A phenylalanine sits on a helix of our target, right beside another, offering a binder a broad, greasy ring to lean against. The target is an SCP2 domain-containing protein from Candidatus Bathyarchaeota, and the starting design is a helical minibinder of 88 residues.

Target: MALIKTPKEFFEKILPKRFNPDKAKNIDIIVNIEILGKNGGRWVVIIKNKELKIKEMEHNSPSISLKINEKDYLDIINGKLGGEEAFFSGKIKFKGNISQALRLKDSGLF

Starting binder: MSRRRRETLEALRELGERVSEMRELNPNAGMEEVALYIKVLLMIKAKSDPKYRRILDRVTDEDLKRVYRKQAAGMDPEAALVAVLGDN

Predicted structure:
């Protein structure tokens, strides 16, 4: 499988394909994601009613906010670094409720 | 100091750093959220690291409540973890 080269490629082309509505049944969340780096940016990911919306913007009232370095995020989405390991080691900075953050494991974001 | 105790203290220092950062980013986190955060960190790390497995195998919900209460009373997160979980 070809490696994902940029966060933009992931959010626009890969995440919609990875998203599994059946695993999102109990997910109702607005996630601001800031990726730091040359090809970084800000995305909002909205999961509600088993549907996924992604926009390159920042939501005013997110459920949680995540901040991650570009290299670390690319390693996660390419399978070189586990999402849980990244969370434990402090590579994923989060603001919000930890219970809601845990529900993201089945979202396809990591 | 024994190897096991040294390893426990190292794990608790690392956990303390993560708890300190989490609380700085989330100052309104209460007892249940802090306790869950610590348990989740232990569960994640215990998959590959025996020193965390040993802590996870003996930690109780009451231990985590005691850790939170010490922190709420002003104790540094690492110190609170050591006070409650630092004995082998």
């Amino acid at each position: 499988m070809a490696l994902i080269k940029t966060p933009k490629e992931f959010f626009e082309k890969i995440l919609p394909k990875r998203f599994n509505p059946d695993k999102a049944k109990n997910i109702d969340i607005i996630v601001n994601i800031e990726i730091l780096g040359k090809n970084g940016g800000r995305w909002v990911v909205i999961i509600k009613n088993k549907e996924l919306k992604i926009k390159e913007m920042e939501h005013n009232s997110p459920s949680i906010s995540l901040k991650i370095n570009e290299k670390d995020y690319l390693d996660i989405i390419n399978g070189k670094l586990g999402g849980e390991e990244a969370f434990f080691s402090g590579k994923i900075k989060f603001k919000g409720n930890i219970s809601q953050a845990l529900r993201l494991k089945d979202s396809g974001l990591f | 100091m024994s190897r096991r105790r040294r390893e426990t203290l190292e794990a608790l220092r690392e956990l303390g750093e993560r708890v300190s950062e989490m609380r700085e980013l989330n100052p309104n986190a209460g007892m249940e959220e802090v306790a869950l955060y610590i348990k989740v960190l232990l569960m994640i790390k215990a998959k590959s690291d025996p020193k965390y497995r040993r802590i996870l195998d003996r930690v109780t919900d009451e231990d985590l409540k005691r850790v939170y209460r010490k922190q709420a009373a002003g104790m540094d997160p690492e110190a609170a973890l050591v006070a409650v979980l630092g004995d082998n």

That ring is the target's F88, and its neighbour is F87. The site runs from helical E84 through a strand bearing K93, F94 and K95 to another helix bearing I98 and L102. Every residue I number 84 or higher is the target's, and the rest are the binder's. All structures and binding changes here are computed, not measured.

R18Y, placed in the starting design's first helix, is predicted to shift binding very unfavorably. R18 lies near the target's K93, so removing a positive charge might seem helpful. But the tyrosine mutant has no reliable pose, leaving the cause unclear.

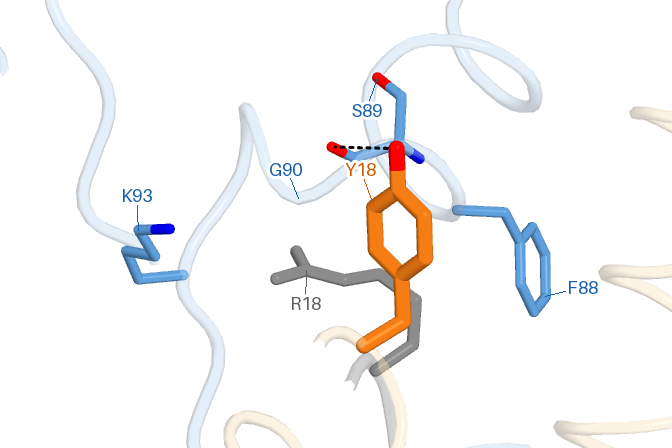
R18Y near the target's F88, S89, G90 and K93, with the old side chain gray, the new one orange and target residues blue. Only one of the repeated predictions is pictured each time, with dashes for its possible hydrogen bonds; some don't hold up in repeat predictions, and the text doesn't count them.

With I44Q in the second helix, the modelled binding is far worse than the starting design's. I44 rests against the target's E84, while the glutamine mutant cannot be placed confidently. This spot may need a nonpolar side chain despite its charged neighbour.

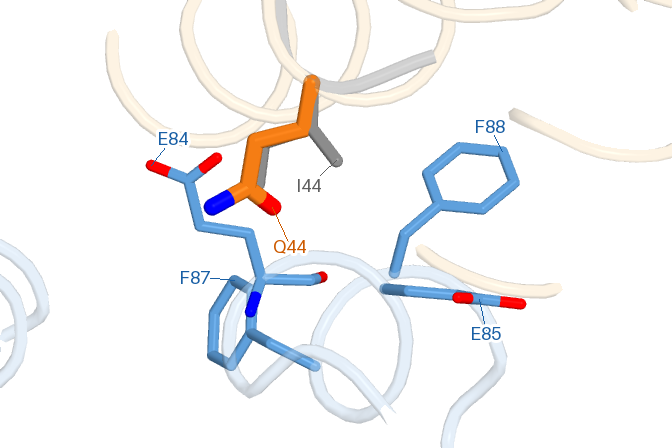
I44Q laid onto the earlier design's pose, with the target's E84, E85, F87 and F88.

Predicted binding by the M22F mutant surpasses that of the starting design. On the first helix, methionine makes no lasting target contact, whereas phenylalanine meets F94, plausibly burying more nonpolar surface. This becomes the best design so far.

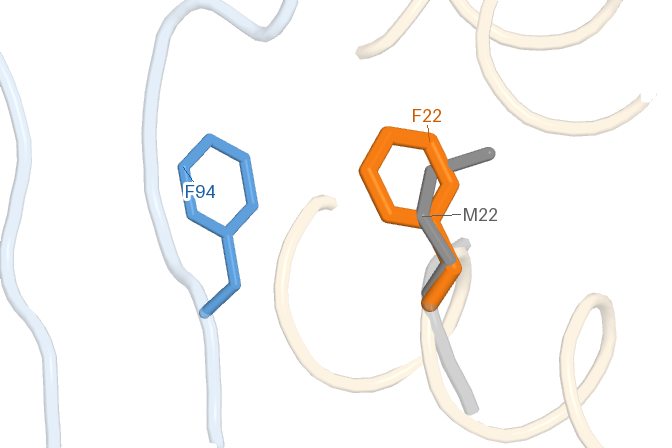
M22F with the target's F94.

I'd call E33R a heavy loser for predicted binding. In the best design so far, this second-helix glutamate only grazes G96, N97 and I98. Arginine reverses the charge and leaves no trustworthy pose, a result those faint contacts don't explain.

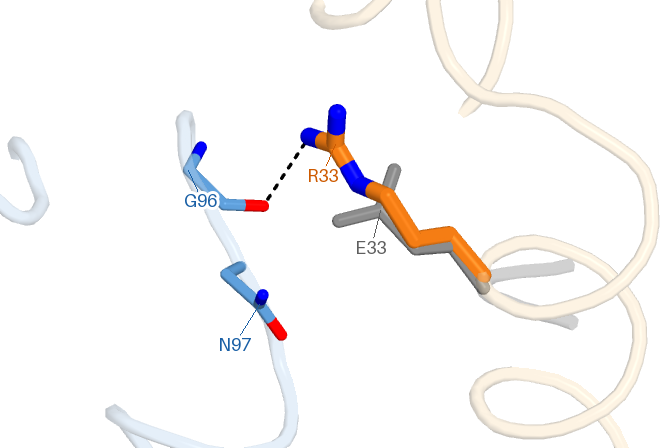
E33R with the target's G96 and N97.

E33Y/K45I shifts computed binding sharply for the worse. It replaces the same glutamate along with a second-helix lysine that lies against F88. Again no dependable pose emerges, and I can't divide the blame between the edits.

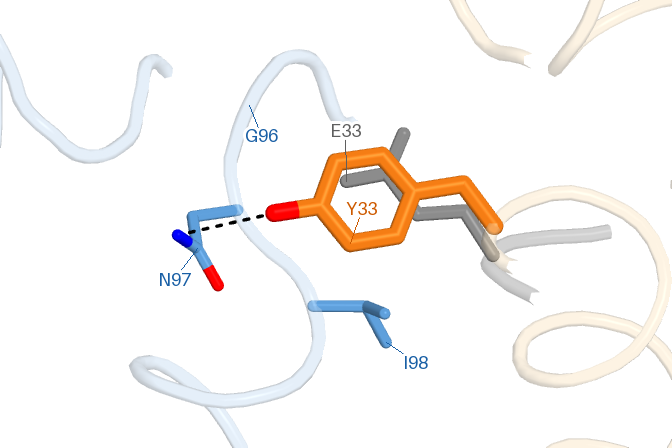
E33Y with the target's G96, N97 and I98.

With E14H in place, the target is predicted to be engaged far better than by the best design so far. The first-helix glutamate has no consistent partner, but histidine lies against F88 and hydrogen-bonds to its backbone. A ring with a polar group seems well suited to doing both jobs. Elsewhere, Y37 reaches I98 and K45 forms a salt bridge with E85. The edit stays.

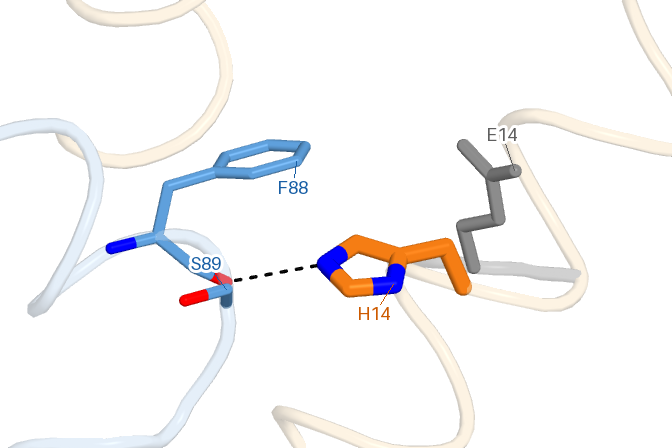
E14H with the target's F88 and S89.

Modelled binding by H14I/R18K trails far behind that of the best design so far. Isoleucine still touches F88, but its side chain cannot hydrogen-bond. Lysine trades R18's contacts with S89 and G90 for backbone hydrogen bonds to F88 and S89. Losing histidine's bond may matter, though either edit could be responsible.

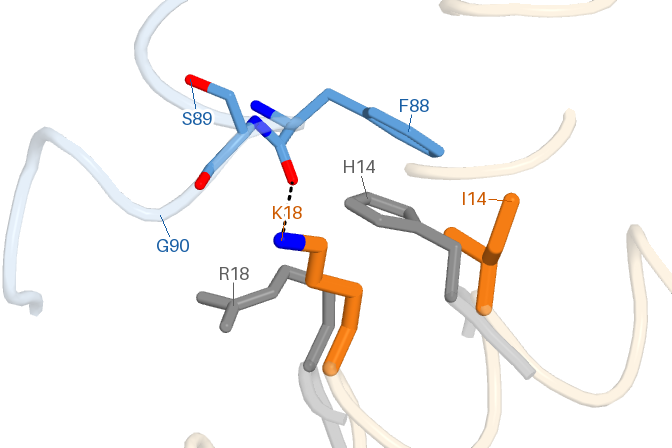
H14I/R18K with the target's F88, S89 and G90.

I'd call Y37L/K45G a winner for predicted binding. On the second helix, leucine keeps tyrosine's contact with F87 but lets go of I98. Glycine gives up the E85 salt bridge and hardly reaches F88. Meanwhile L36 gains contact with L102 and I44 with F88, while R18 leaves S89. Smaller side chains may let the helix settle more snugly, though neither edit is tested alone. Both carry forward.

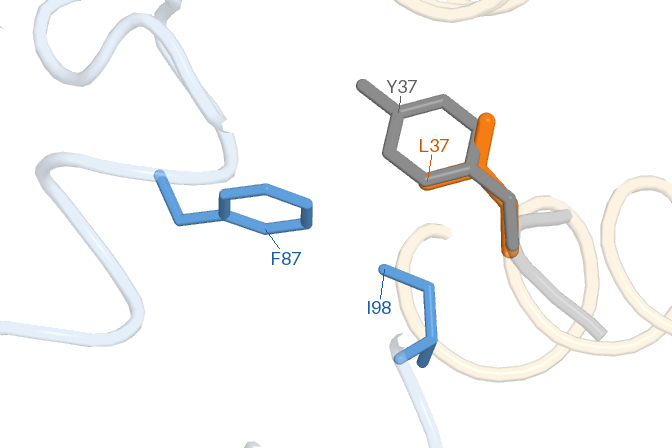
Y37L with the target's F87 and I98.

Y52E, on the third helix, leaves computed binding about where it was. Glutamate touches F88 just as tyrosine does, suggesting that this contact doesn't need a ring. Y52 stays.

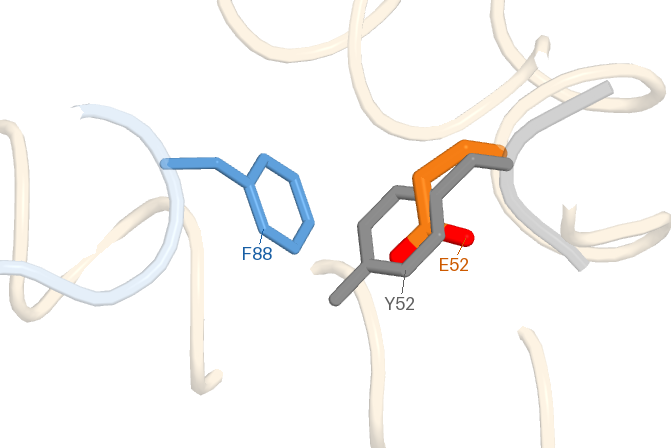
Y52E with the target's F88.

With L41E/G45A in the second helix, predicted binding is worse than for the best design so far. Glutamate keeps leucine's contacts with F87 and F88, and alanine meets F88 more fully than glycine. R18 moves from G90 to F88, hydrogen-bonding to the backbone of both phenylalanines. I suspect the cost of burying a charge against two rings, but the alanine could also contribute.

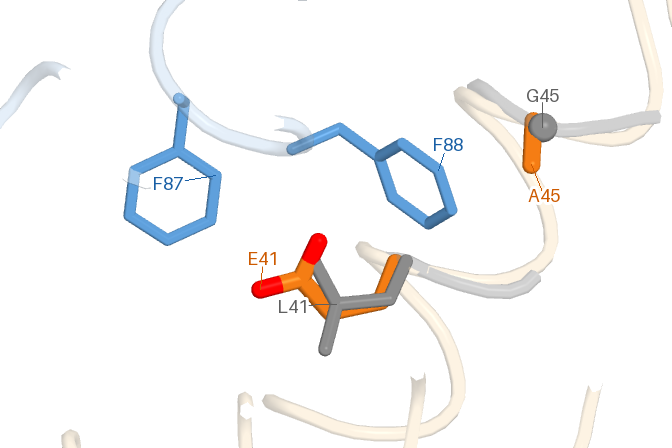
L41E/G45A with the target's F87 and F88.

Modelled binding by E21D/Y52V resembles that of the best design so far. The shorter aspartate on the first helix loses the salt bridge to K93, and valine falls away from F88. R18 picks up S89 and E33 picks up I98, so the losses may be cheap or simply offset. Neither edit is kept.

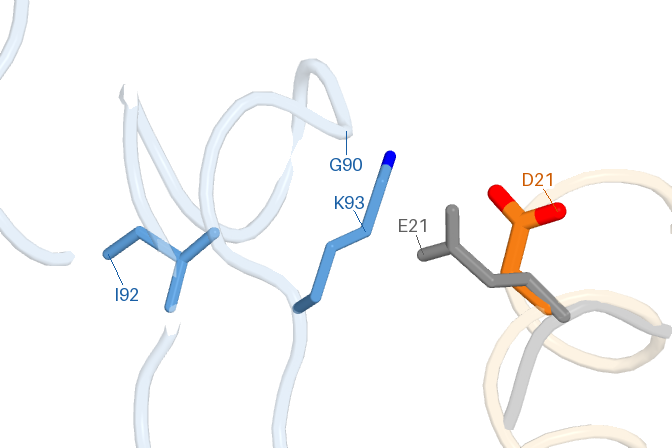
E21D with the target's G90, I92 and K93.

I'd call R18T/L37Y a loser for predicted binding. Threonine abandons G90 and merely brushes F88. The restored tyrosine touches I98 as well as F87, but L36 loses L102. That fits the idea that bulk at 37 props the helix away, although the threonine may share the blame.

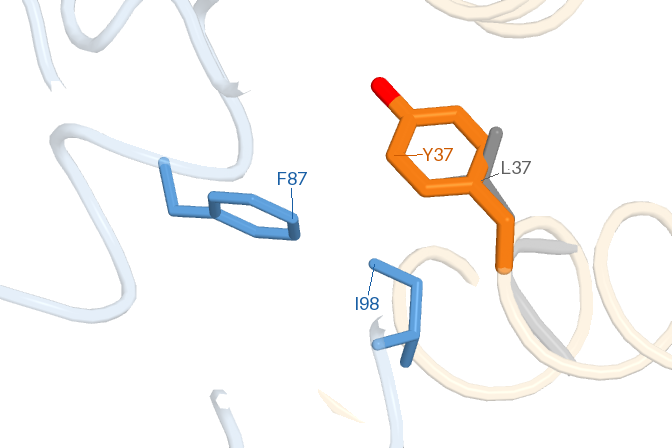
L37Y with the target's F87 and I98.

H14Y makes little difference to computed binding. Like histidine, tyrosine lies against F88 and hydrogen-bonds to its backbone, so either polar ring appears to serve. H14 is retained.

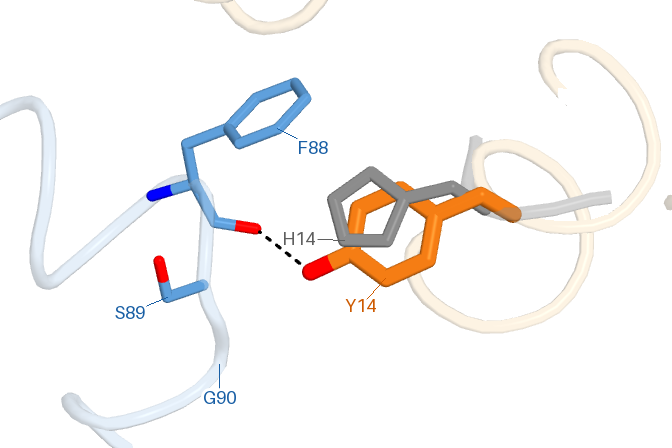
H14Y with the target's F88, S89 and G90.

With Y52F in place, the target is predicted to be engaged about as well as by the best design so far. The ring still meets F88, and the hydroxyl seems dispensable. The edit is not adopted.

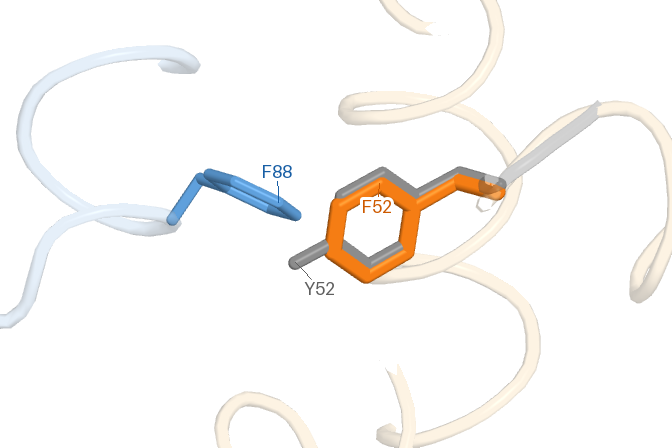
Y52F with the target's F88.

Predicted binding by F22E/L25K falls far short of the best design so far. Both edits put charges on the first helix where it covers the target's strand. Glutamate keeps F22's contact with F94 but not with I98, and lysine keeps L25's contact with K93 but not with K95. E21 no longer nestles against K93, and N26, in the following loop, touches K95 but loses its hydrogen bond to F94's backbone. New bonds from R18 to the F87 and F88 backbone don't rescue it. Lost nonpolar cover and repulsion between lysines are both plausible causes.

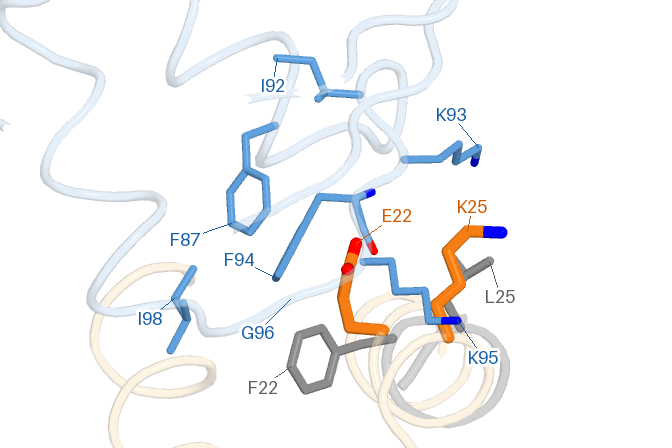
F22E/L25K with the target's F87, I92, K93, F94, K95, G96 and I98.

I'd call R18N/L37R a big loser for modelled binding. Asparagine swaps the G90 contact for backbone hydrogen bonds to F87 and F88, while arginine extends past leucine's partner F87 to I98. I44 gains F87, but F22 loses I98 and L36 loses L102. A long, charged side chain may disrupt this greasy patch, though the asparagine's role can't be separated out.

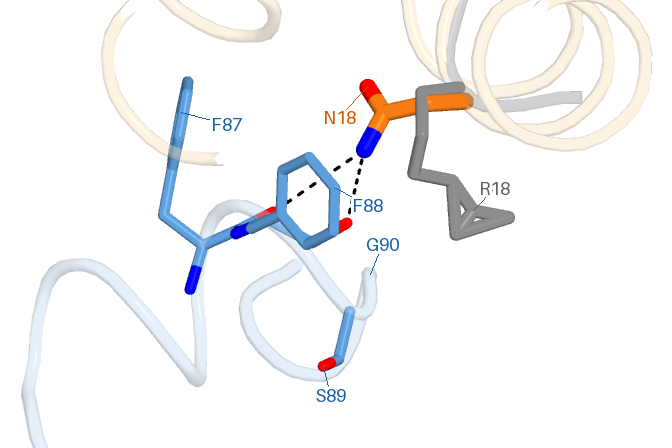
R18N with the target's F87, F88, S89 and G90.

The best design overall is E14H/M22F/Y37L/K45G, with a confidently modelled interface and far better predicted binding than the start.

Final binder: MSRRRRETLEALRHLGERVSEFRELNPNAGMEEVALLIKVLLMIGAKSDPKYRRILDRVTDEDLKRVYRKQAAGMDPEAALVAVLGDN

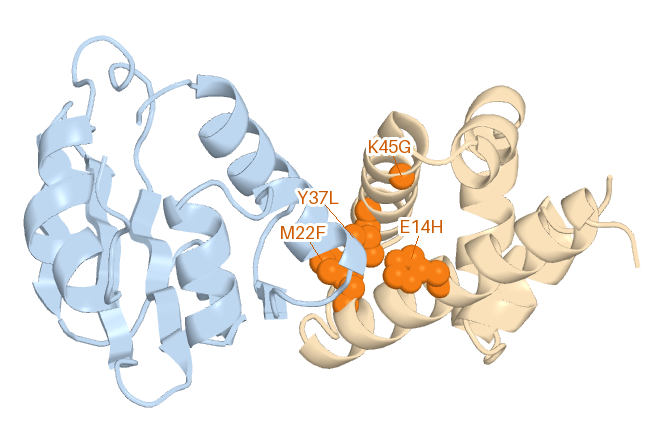
The final complex, with the target pale blue, the binder pale orange and the side chains that differ from the start as orange spheres.

So what does this target want? The predictions favor a histidine or tyrosine at binder position 14, able to touch F88 and hydrogen-bond to its backbone, and a phenylalanine at 22 against F94 and I98. They favor nonpolar side chains around these: L37, L41 and I44 over F87 and F88, L36 and V40 against L102, and L25 along K93 and K95. Glycine at 45 does well in partnership with L37.

At the edges, the favored design has N26 bonding to the backbone of F94 and G96, and salt bridges from E21 to K93 and K47 to E84. The E21 bridge may be expendable, and position 52 is tolerant. Keep R18 and E33, since every mutant replacing either is predicted to bind worse, for reasons that remain unclear. Above all, the predictions argue against charged or polar side chains at 22, 25, 37, 41 and 44, though most of that evidence comes from paired edits, and against assuming that extra hydrogen bonds will make up for disturbed packing.